The target is aspartate kinase from Clostridia.

Target sequence: MSKFNPVIKTCEDVTLIKLMNVPSDMVFIGEVFGKIAELSVDVNMISLSEKSNRSVLAFTVKDDDFIKTVEYTSKLKDGSVKPIVSSGNCIISIVDVAMENAPGVAARVFKTLAEANVQIMLITTSESQISVLVTRADFDDAVDSLSRQFV

Starting nanobody, numbered sequentially along the chain: QVQLVESGGGSVQAGGSLRLSCAASGSTSSIKGIGWFRQAPGKEREGVAALIPEFDTLYYANSVKGRFTVSLDNAKNTVYLQMNSLKPEDTALYYCAASLTLSPKILRNGNMDYWGQGTQVTVSA

Predicted complex (target, then binder):
Amino acid sequence: MSKFNPVIKTCEDVTLIKLMNVPSDMVFIGEVFGKIAELSVDVNMISLSEKSNRSVLAFTVKDDDFIKTVEYTSKLKDGSVKPIVSSGNCIISIVDVAMENAPGVAARVFKTLAEANVQIMLITTSESQISVLVTRADFDDAVDSLSRQFV
Amino acid sequence: QVQLVESGGGSVQAGGSLRLSCAASGSTSSIKGIGWFRQAPGKEREGVAALIPEFDTLYYANSVKGRFTVSLDNAKNTVYLQMNSLKPEDTALYYCAASLTLSPKILRNGNMDYWGQGTQVTVSA
Repeated sequence: MSKFNPVIKTCEDVTLIKLMNVPSDMVFIGEVFGKIAELSVDVNMISLSEKSNRSVLAFTVKDDDFIKTVEYTSKLKDGSVKPIVSSGNCIISIVDVAMENAPGVAARVFKTLAEANVQIMLITTSESQISVLVTRADFDDAVDSLSRQFV
Repeated sequence: QVQLVESGGGSVQAGGSLRLSCAASGSTSSIKGIGWFRQAPGKEREGVAALIPEFDTLYYANSVKGRFTVSLDNAKNTVYLQMNSLKPEDTALYYCAASLTLSPKILRNGNMDYWGQGTQVTVSA
């Protein structure tokens, strides 16, 4: 039997940055995150959504790193990229190395948060982790609901 | 010394649109962030949308993302809030607010230095 017994981890004071209409070119994307790394900014969640030759690049940084990050990203493509930002958010992560052998975890997460009337701003997954970004206002309800479901 | 004057509030049916204006005067060159807050009856005042002019950066509360748009007319020192697809839950007194400091938490009450007197928005079912 699977030994899926996850830990719930949380991170507060998180800023979501969305860059609209960026090139979907991986050299460009690599350059962006390379520059962010040079600024000593730690990036947690990354999402790239493509539509034709235009992409939405969304990623999270700590609130304290937001200003230097948007100062750089606002100058991309000669200032034609306008960052859209949401700050003071929270990441909730469900973590277990056994997750790759436990199908349906994401469905349980979505169902649990929907029943708690919690909106997900961003979600990322890996073989061992599902992370959701929620507002500070939804945070306590989201943690309580997920804890009941998975603990 | 900044003065903020809101206008454009009113009544509209659900699904409708309104455009709020906030005229800024006085020491407007010192403004680092400017935006909109709202307070519904019996609720705490909450941030709705804001911008940082220096970095052309936009903020939206999750509840209004995709429906509301904030913009700035530098020539008129006026910030707008375009509100589309209005819902009864959007009914509130809407305030313009300005900050003299850059902060990642621009949509929090405590980060604003100047406030307008508010303009009422009422959305009927």

All structures and binding effects described here are predictions from computer-generated interfaces, not measurements.

The first step changes the binder's Asp56 to Gly in CDR2 and Lys105 to Arg in CDR3. Asp56 forms a salt bridge with target Lys82, and Lys105 forms one with target Asp13. The variant's predicted binding is weaker than that of the starting design, which remains the running best. Arg105 pairs with target Asp13 and Asp63, though it lies near the like-charged target Arg136. Gly56 only grazes the target, and the lost bridge to Lys82 may outweigh anything the arginine gains.

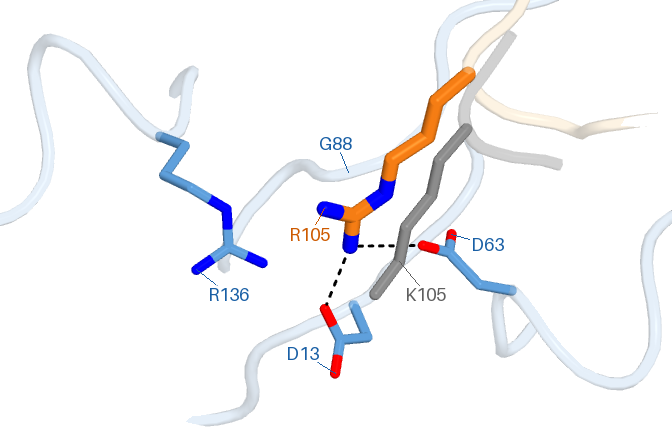
Lys105 to Arg beside target Asp13, Asp63 and Arg136, with the old side chain gray, the new one orange and target residues blue. Dashes in these pictures mark polar contacts in a single prediction; some don't hold up in repeat predictions, and the text doesn't count them.

The next step changes Phe55 to His and Pro104 to Arg. Phe55 rests against target Glu71, while Pro104 lies on target Asp63 and Phe66 and makes a backbone hydrogen bond to target Ser87. Set against the running best, the variant is at a large predicted disadvantage. No reliable bound arrangement emerges. Trading a compact, rigid proline for a long charged chain could disrupt CDR3, but the histidine may share the blame.

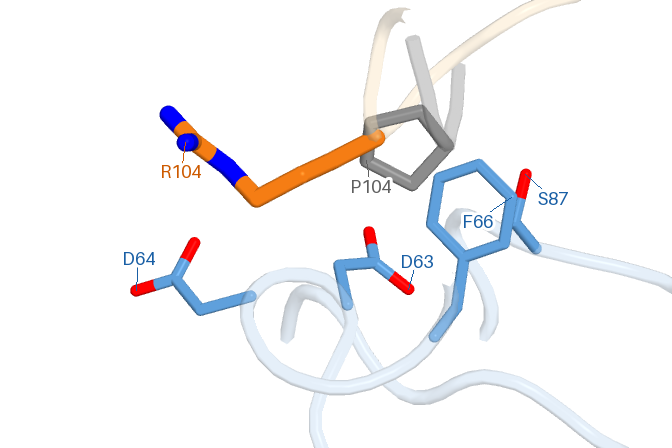
Pro104 to Arg, with target Asp63, Asp64, Phe66 and Ser87.

Tyr59 to Phe is then paired with Lys105 to Arg. The tyrosine, in CDR2, sits on target Phe66 and Val85, and the lysine bridges to target Asp13. These replacements should tighten binding, and the variant becomes the running best. Phe59 keeps the same nonpolar partners without carrying a hydroxyl. Arg105 bridges to both Asp13 and Asp63 of the target, as its broad guanidinium group is well suited to do. Either change could account for the gain.

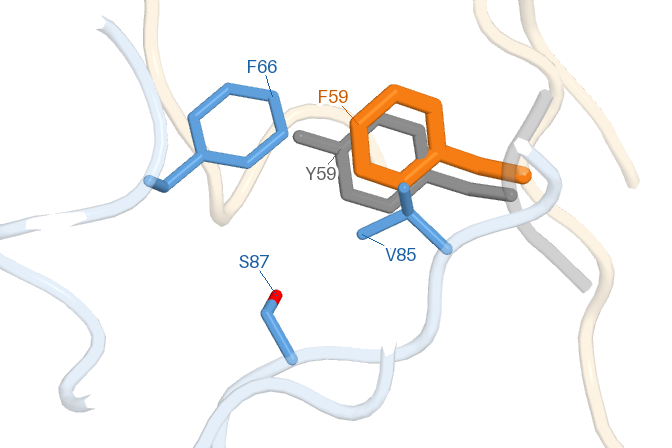
Tyr59 to Phe, with target Phe66, Val85 and Ser87.

Arg108 to Val alters a CDR3 residue whose positive charge lies close to target Arg136. Binding is computed to be stronger than that of the running best, so Val108 is carried forward. The valine makes no lasting contact with the target. The likely benefit is relief of charge repulsion, which improves an interface without adding anything to its packing.

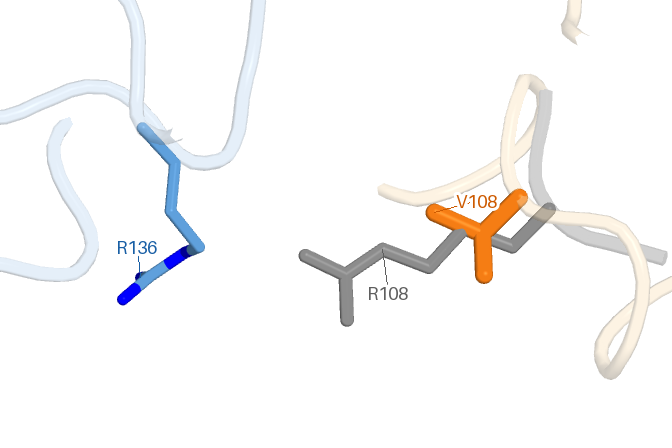
Arg108 to Val, with target Arg136.

The following step combines Asp56 to Arg with Phe59 to Trp. The aspartate pairs with target Lys82, and the phenylalanine lies against target Phe66 and Val85. In predicted binding, the running best keeps a wide advantage. Arg56 gives up the salt bridge and hydrogen-bonds to the backbone of target Gly79. Trp59 retains Val85 but loses Phe66, as does the binder's Thr57. Reversed charge and an oversized ring are both plausible causes.

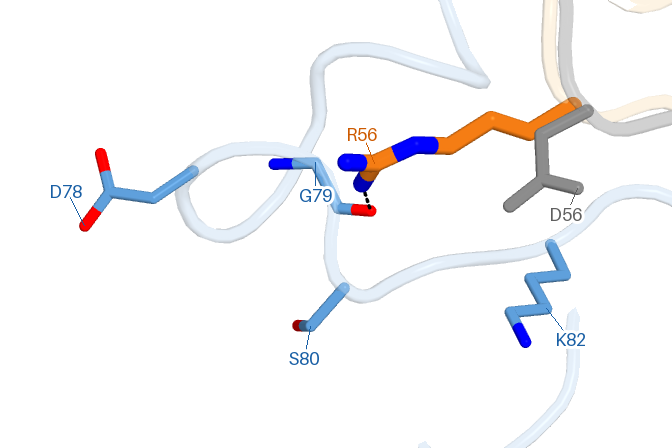
Asp56 to Arg, with target Asp78, Gly79, Ser80 and Lys82.

Phe55 to Tyr and Thr57 to Val come next, both in CDR2. In the running best, Phe55 touches Val70 and Glu71 on a target helix, and Thr57 touches target Phe66, Pro83 and Val85. Making these replacements is expected to strengthen binding, and both join the running best. Tyr55 extends along the helix to Ser74, Val57 adds target Val70 to its partners, and Arg105 now rests on target Gly88. Valine resembles threonine in shape but has a methyl in place of the hydroxyl, which probably suits these nonpolar surroundings. Its contribution cannot be separated from the tyrosine's.

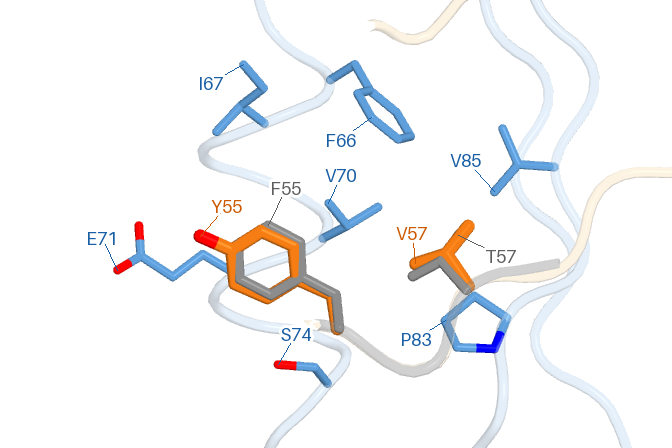
Phe55 to Tyr and Thr57 to Val, with target Phe66, Val70, Glu71, Ser74, Pro83 and Val85.

Asp56 to Gly is now combined with Phe59 to Tyr, changing the partner of target Lys82 and the ring that lies on target Phe66 and Val85. The modelled binding is weaker than that of the running best. Gly56 again forfeits the salt bridge and merely brushes Lys82 and target Pro83, while Tyr59 keeps the ring's contacts. The missing charge pair is the visible loss, but the added hydroxyl may also have a cost.

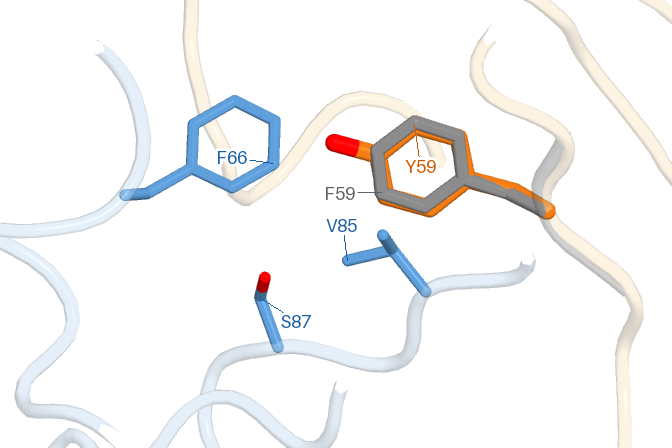
Phe59 to Tyr, with target Phe66, Val85 and Ser87.

Phe59 to Tyr is then made alone, at the same site on target Phe66 and Val85. The predicted advantage goes to the running best. The ring keeps both partners, although Arg105 moves off target Gly88 and away from target Arg136. This step isolates the preference for phenylalanine. A likely reason is that a hydroxyl at a nonpolar site gives up hydrogen bonds to water with little in return.

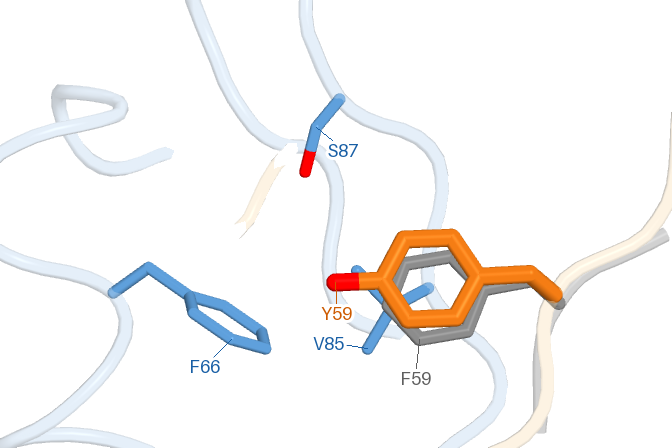
Phe59 to Tyr as a single replacement, with target Phe66, Val85 and Ser87.

Phe59 to Leu and Pro104 to Tyr change residues that both touch target Phe66, the first also meeting target Val85 and the second target Asp63 and Ser87. Together they should weaken binding greatly. The complex cannot be modelled with confidence, so the cause is uncertain. Leucine lacks a flat aromatic face, and tyrosine is much bulkier than proline and restrains the backbone less.

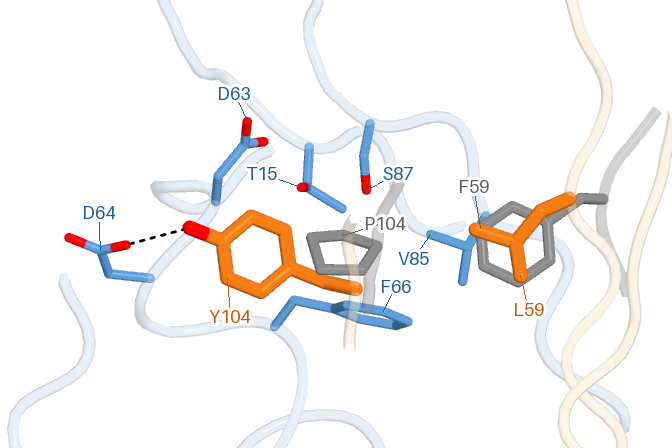
Pro104 to Tyr and Phe59 to Leu, with target Asp63, Phe66, Val85 and Ser87.

Leu58 to Gln concerns a CDR2 residue with a double role. Its backbone hydrogen-bonds to the backbone of target Pro83 and Val85, and its side chain lies on target Ile84. This variant is predicted to bind more weakly than the running best. Gln58 preserves the hydrogen bonds but loses Ile84. Backbone pairing survives the change of side chain, so the cost probably comes from the missing hydrophobic contact.

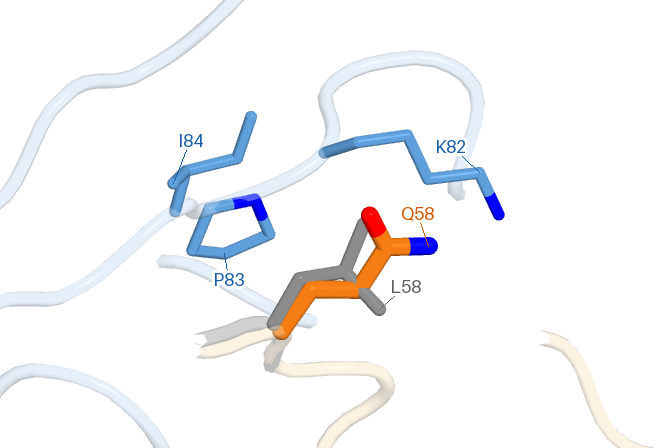
Leu58 to Gln, with target Lys82, Pro83 and Ile84.

Another step joins Phe59 to Tyr, on target Phe66 and Val85, with Thr101 to Arg, at a CDR3 position that has no regular target partner. The computed comparison favors the running best. Arg101 finds no partner either, while the binder's Tyr60 loses target Ile84 and Arg105 loses target Gly88. Since Tyr59 is unfavorable by itself, little can be concluded about the arginine.

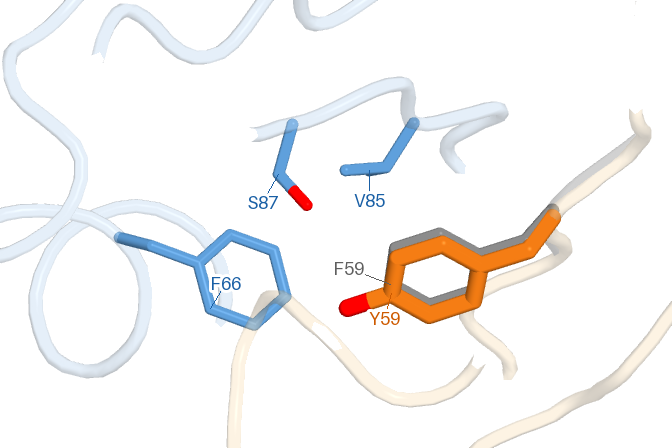
Phe59 to Tyr, shown with target Phe66, Val85 and Ser87.

Thr101 to Arg is next accompanied by Met112 to Tyr. Neither original CDR3 residue is in steady contact with the target. The pair is expected to make binding much weaker. The new side chains also stay clear of the target, yet in the binder Tyr55 loses target Val70, and Leu58 and Tyr60 both lose target Ile84. The effect appears indirect, perhaps a change in CDR3 shape that shifts how the whole nanobody sits.

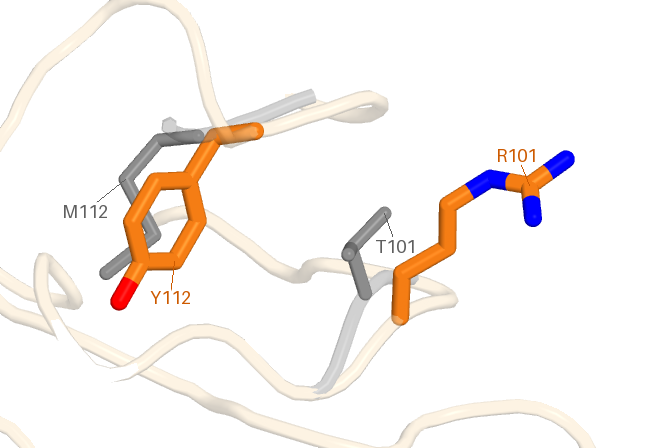
Thr101 to Arg and Met112 to Tyr, with no target residue near enough to be drawn.

Val57 to Ile and Phe59 to Leu alter neighboring residues that share target Phe66 and Val85, with Val57 also touching target Val70 and Pro83. Predicted binding falls far below that of the running best. No dependable placement on the target is found, as with the earlier Leu59 variant. Both replacements preserve nonpolar character, which suggests that shape matters too, although neither is tested alone.

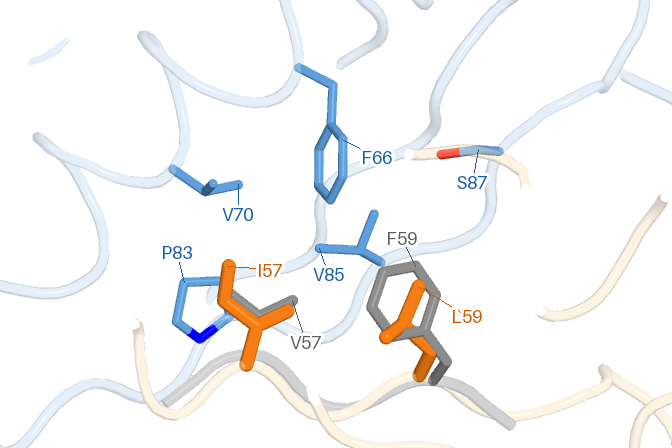
Val57 to Ile and Phe59 to Leu, with target Phe66, Val70, Pro83 and Val85.

Asp56 to Arg returns, this time with Leu102 to Ser. Asp56 bridges to target Lys82, and Leu102 in CDR3 covers Ile67 on the target helix. The running best holds a large predicted advantage. Arg56 only skims target Ser74 and Pro83, and Ser102 scarcely reaches Ile67, which Tyr55 now touches. Losing a salt bridge and a hydrophobic contact together probably explains the drop.

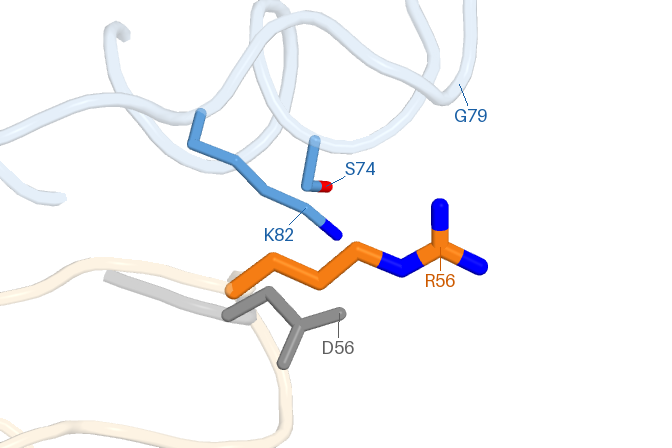
Asp56 to Arg, with target Ser74, Gly79 and Lys82.

Phe59 to His is a lone replacement of the ring on target Phe66 and Val85. It should weaken binding sharply. His59 touches the same residues, so the contacts themselves do not explain the result. As with tyrosine, polarity is the likely problem, and histidine carries its polar atoms within a smaller ring.

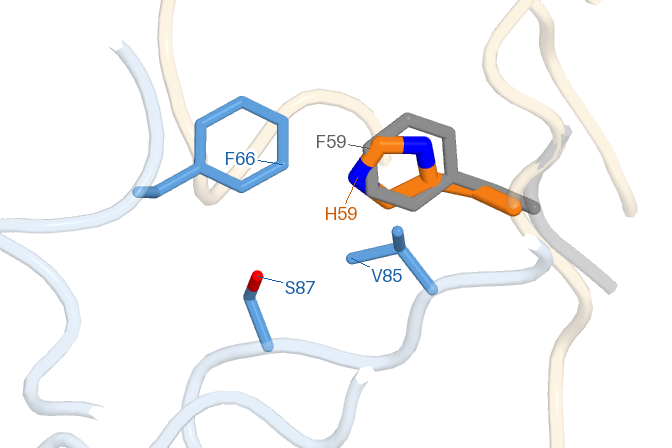
Phe59 to His, with target Phe66, Val85 and Ser87.

Leu58 to Thr is combined with Phe59 to Tyr, changing the side chains on target Ile84 and on target Phe66 and Val85, respectively. The variant's computed binding is much weaker than that of the running best. Thr58 keeps the backbone hydrogen bonds but, like glutamine, loses Ile84, and Val57 slips off Phe66. The decline exceeds that for Tyr59 alone, suggesting that the short, polar threonine adds a cost of its own.

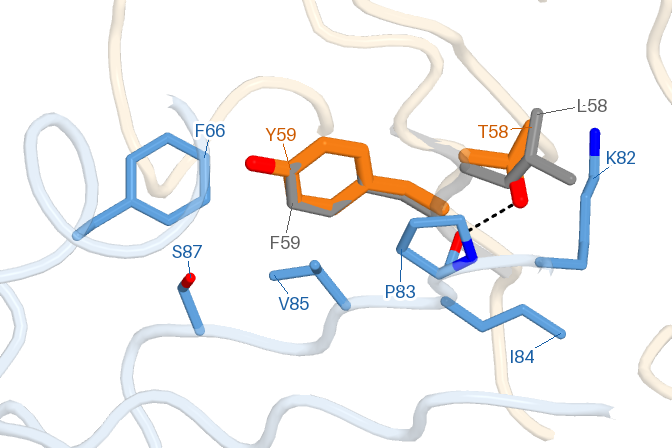
Leu58 to Thr and Phe59 to Tyr, with target Phe66, Pro83, Ile84 and Val85.

Asp56 to Trp and Val57 to Met put larger side chains in place of the partner of target Lys82 and the valine among target Phe66, Val70, Pro83 and Val85. These replacements are expected to loosen binding substantially. Trp56 loses the salt bridge and hardly meets the target, and Met57 retains only Val70 and Pro83. Tyr55 gains a hydrogen bond to target Glu71 but leaves Val70. The added bulk seems to fit this surface poorly.

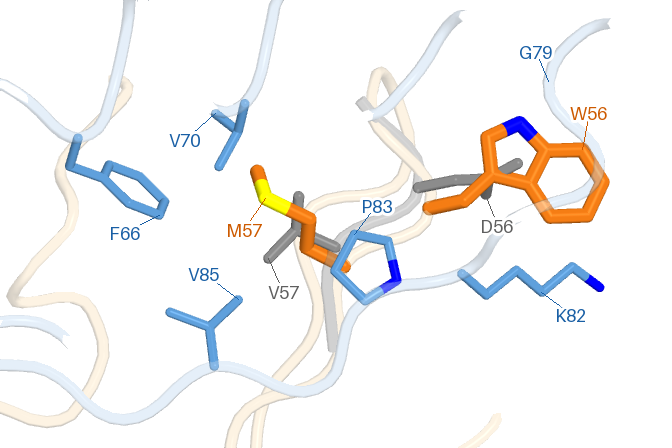
Val57 to Met and Asp56 to Trp, with target Phe66, Val70, Lys82, Pro83 and Val85.

The best design overall is the one from the sixth step, carrying Phe55 to Tyr, Thr57 to Val, Tyr59 to Phe, Lys105 to Arg and Arg108 to Val. Its predicted binding is far stronger than that of the starting nanobody, and its modelled interface is of moderate confidence.

Final sequence: QVQLVESGGGSVQAGGSLRLSCAASGSTSSIKGIGWFRQAPGKEREGVAALIPEYDVLFYANSVKGRFTVSLDNAKNTVYLQMNSLKPEDTALYYCAASLTLSPRILVNGNMDYWGQGTQVTVSA

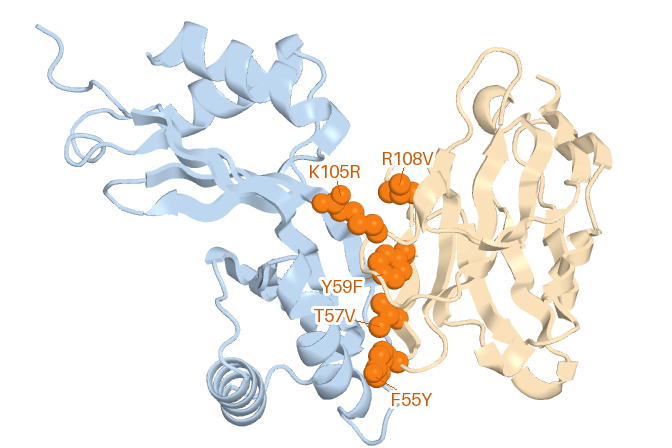
The final complex, with the target pale blue, the binder pale orange and the side chains that differ from the start as orange spheres.

The predictions favor a binder that pairs its backbone with target Pro83 and Val85 and closely covers the nonpolar surface around target Phe66. In the binder, the clearest preferences are phenylalanine at 59, over the more polar tyrosine or histidine, and leucine at 58 against target Ile84. Compact Val57 and aromatic Tyr55 are favored as a pair, extending the contact along the helix. Pro104 and Leu102 complete the packing on target Phe66 and Ile67 and are best kept, though they were only changed alongside other residues.

Around this core, the predictions favor complementary charges: Asp56 facing target Lys82, Arg105 facing target Asp13 and Asp63, and a neutral residue at 108 near target Arg136. They argue against losing the acid at 56, putting polar side chains at 58 or 59, and adding bulk at 57, 59 or 104, although the evidence on the acid and on bulk comes from paired replacements. Even CDR3 positions away from the target call for care, since enlarging 101 and 112 together is predicted to cost much of the binding.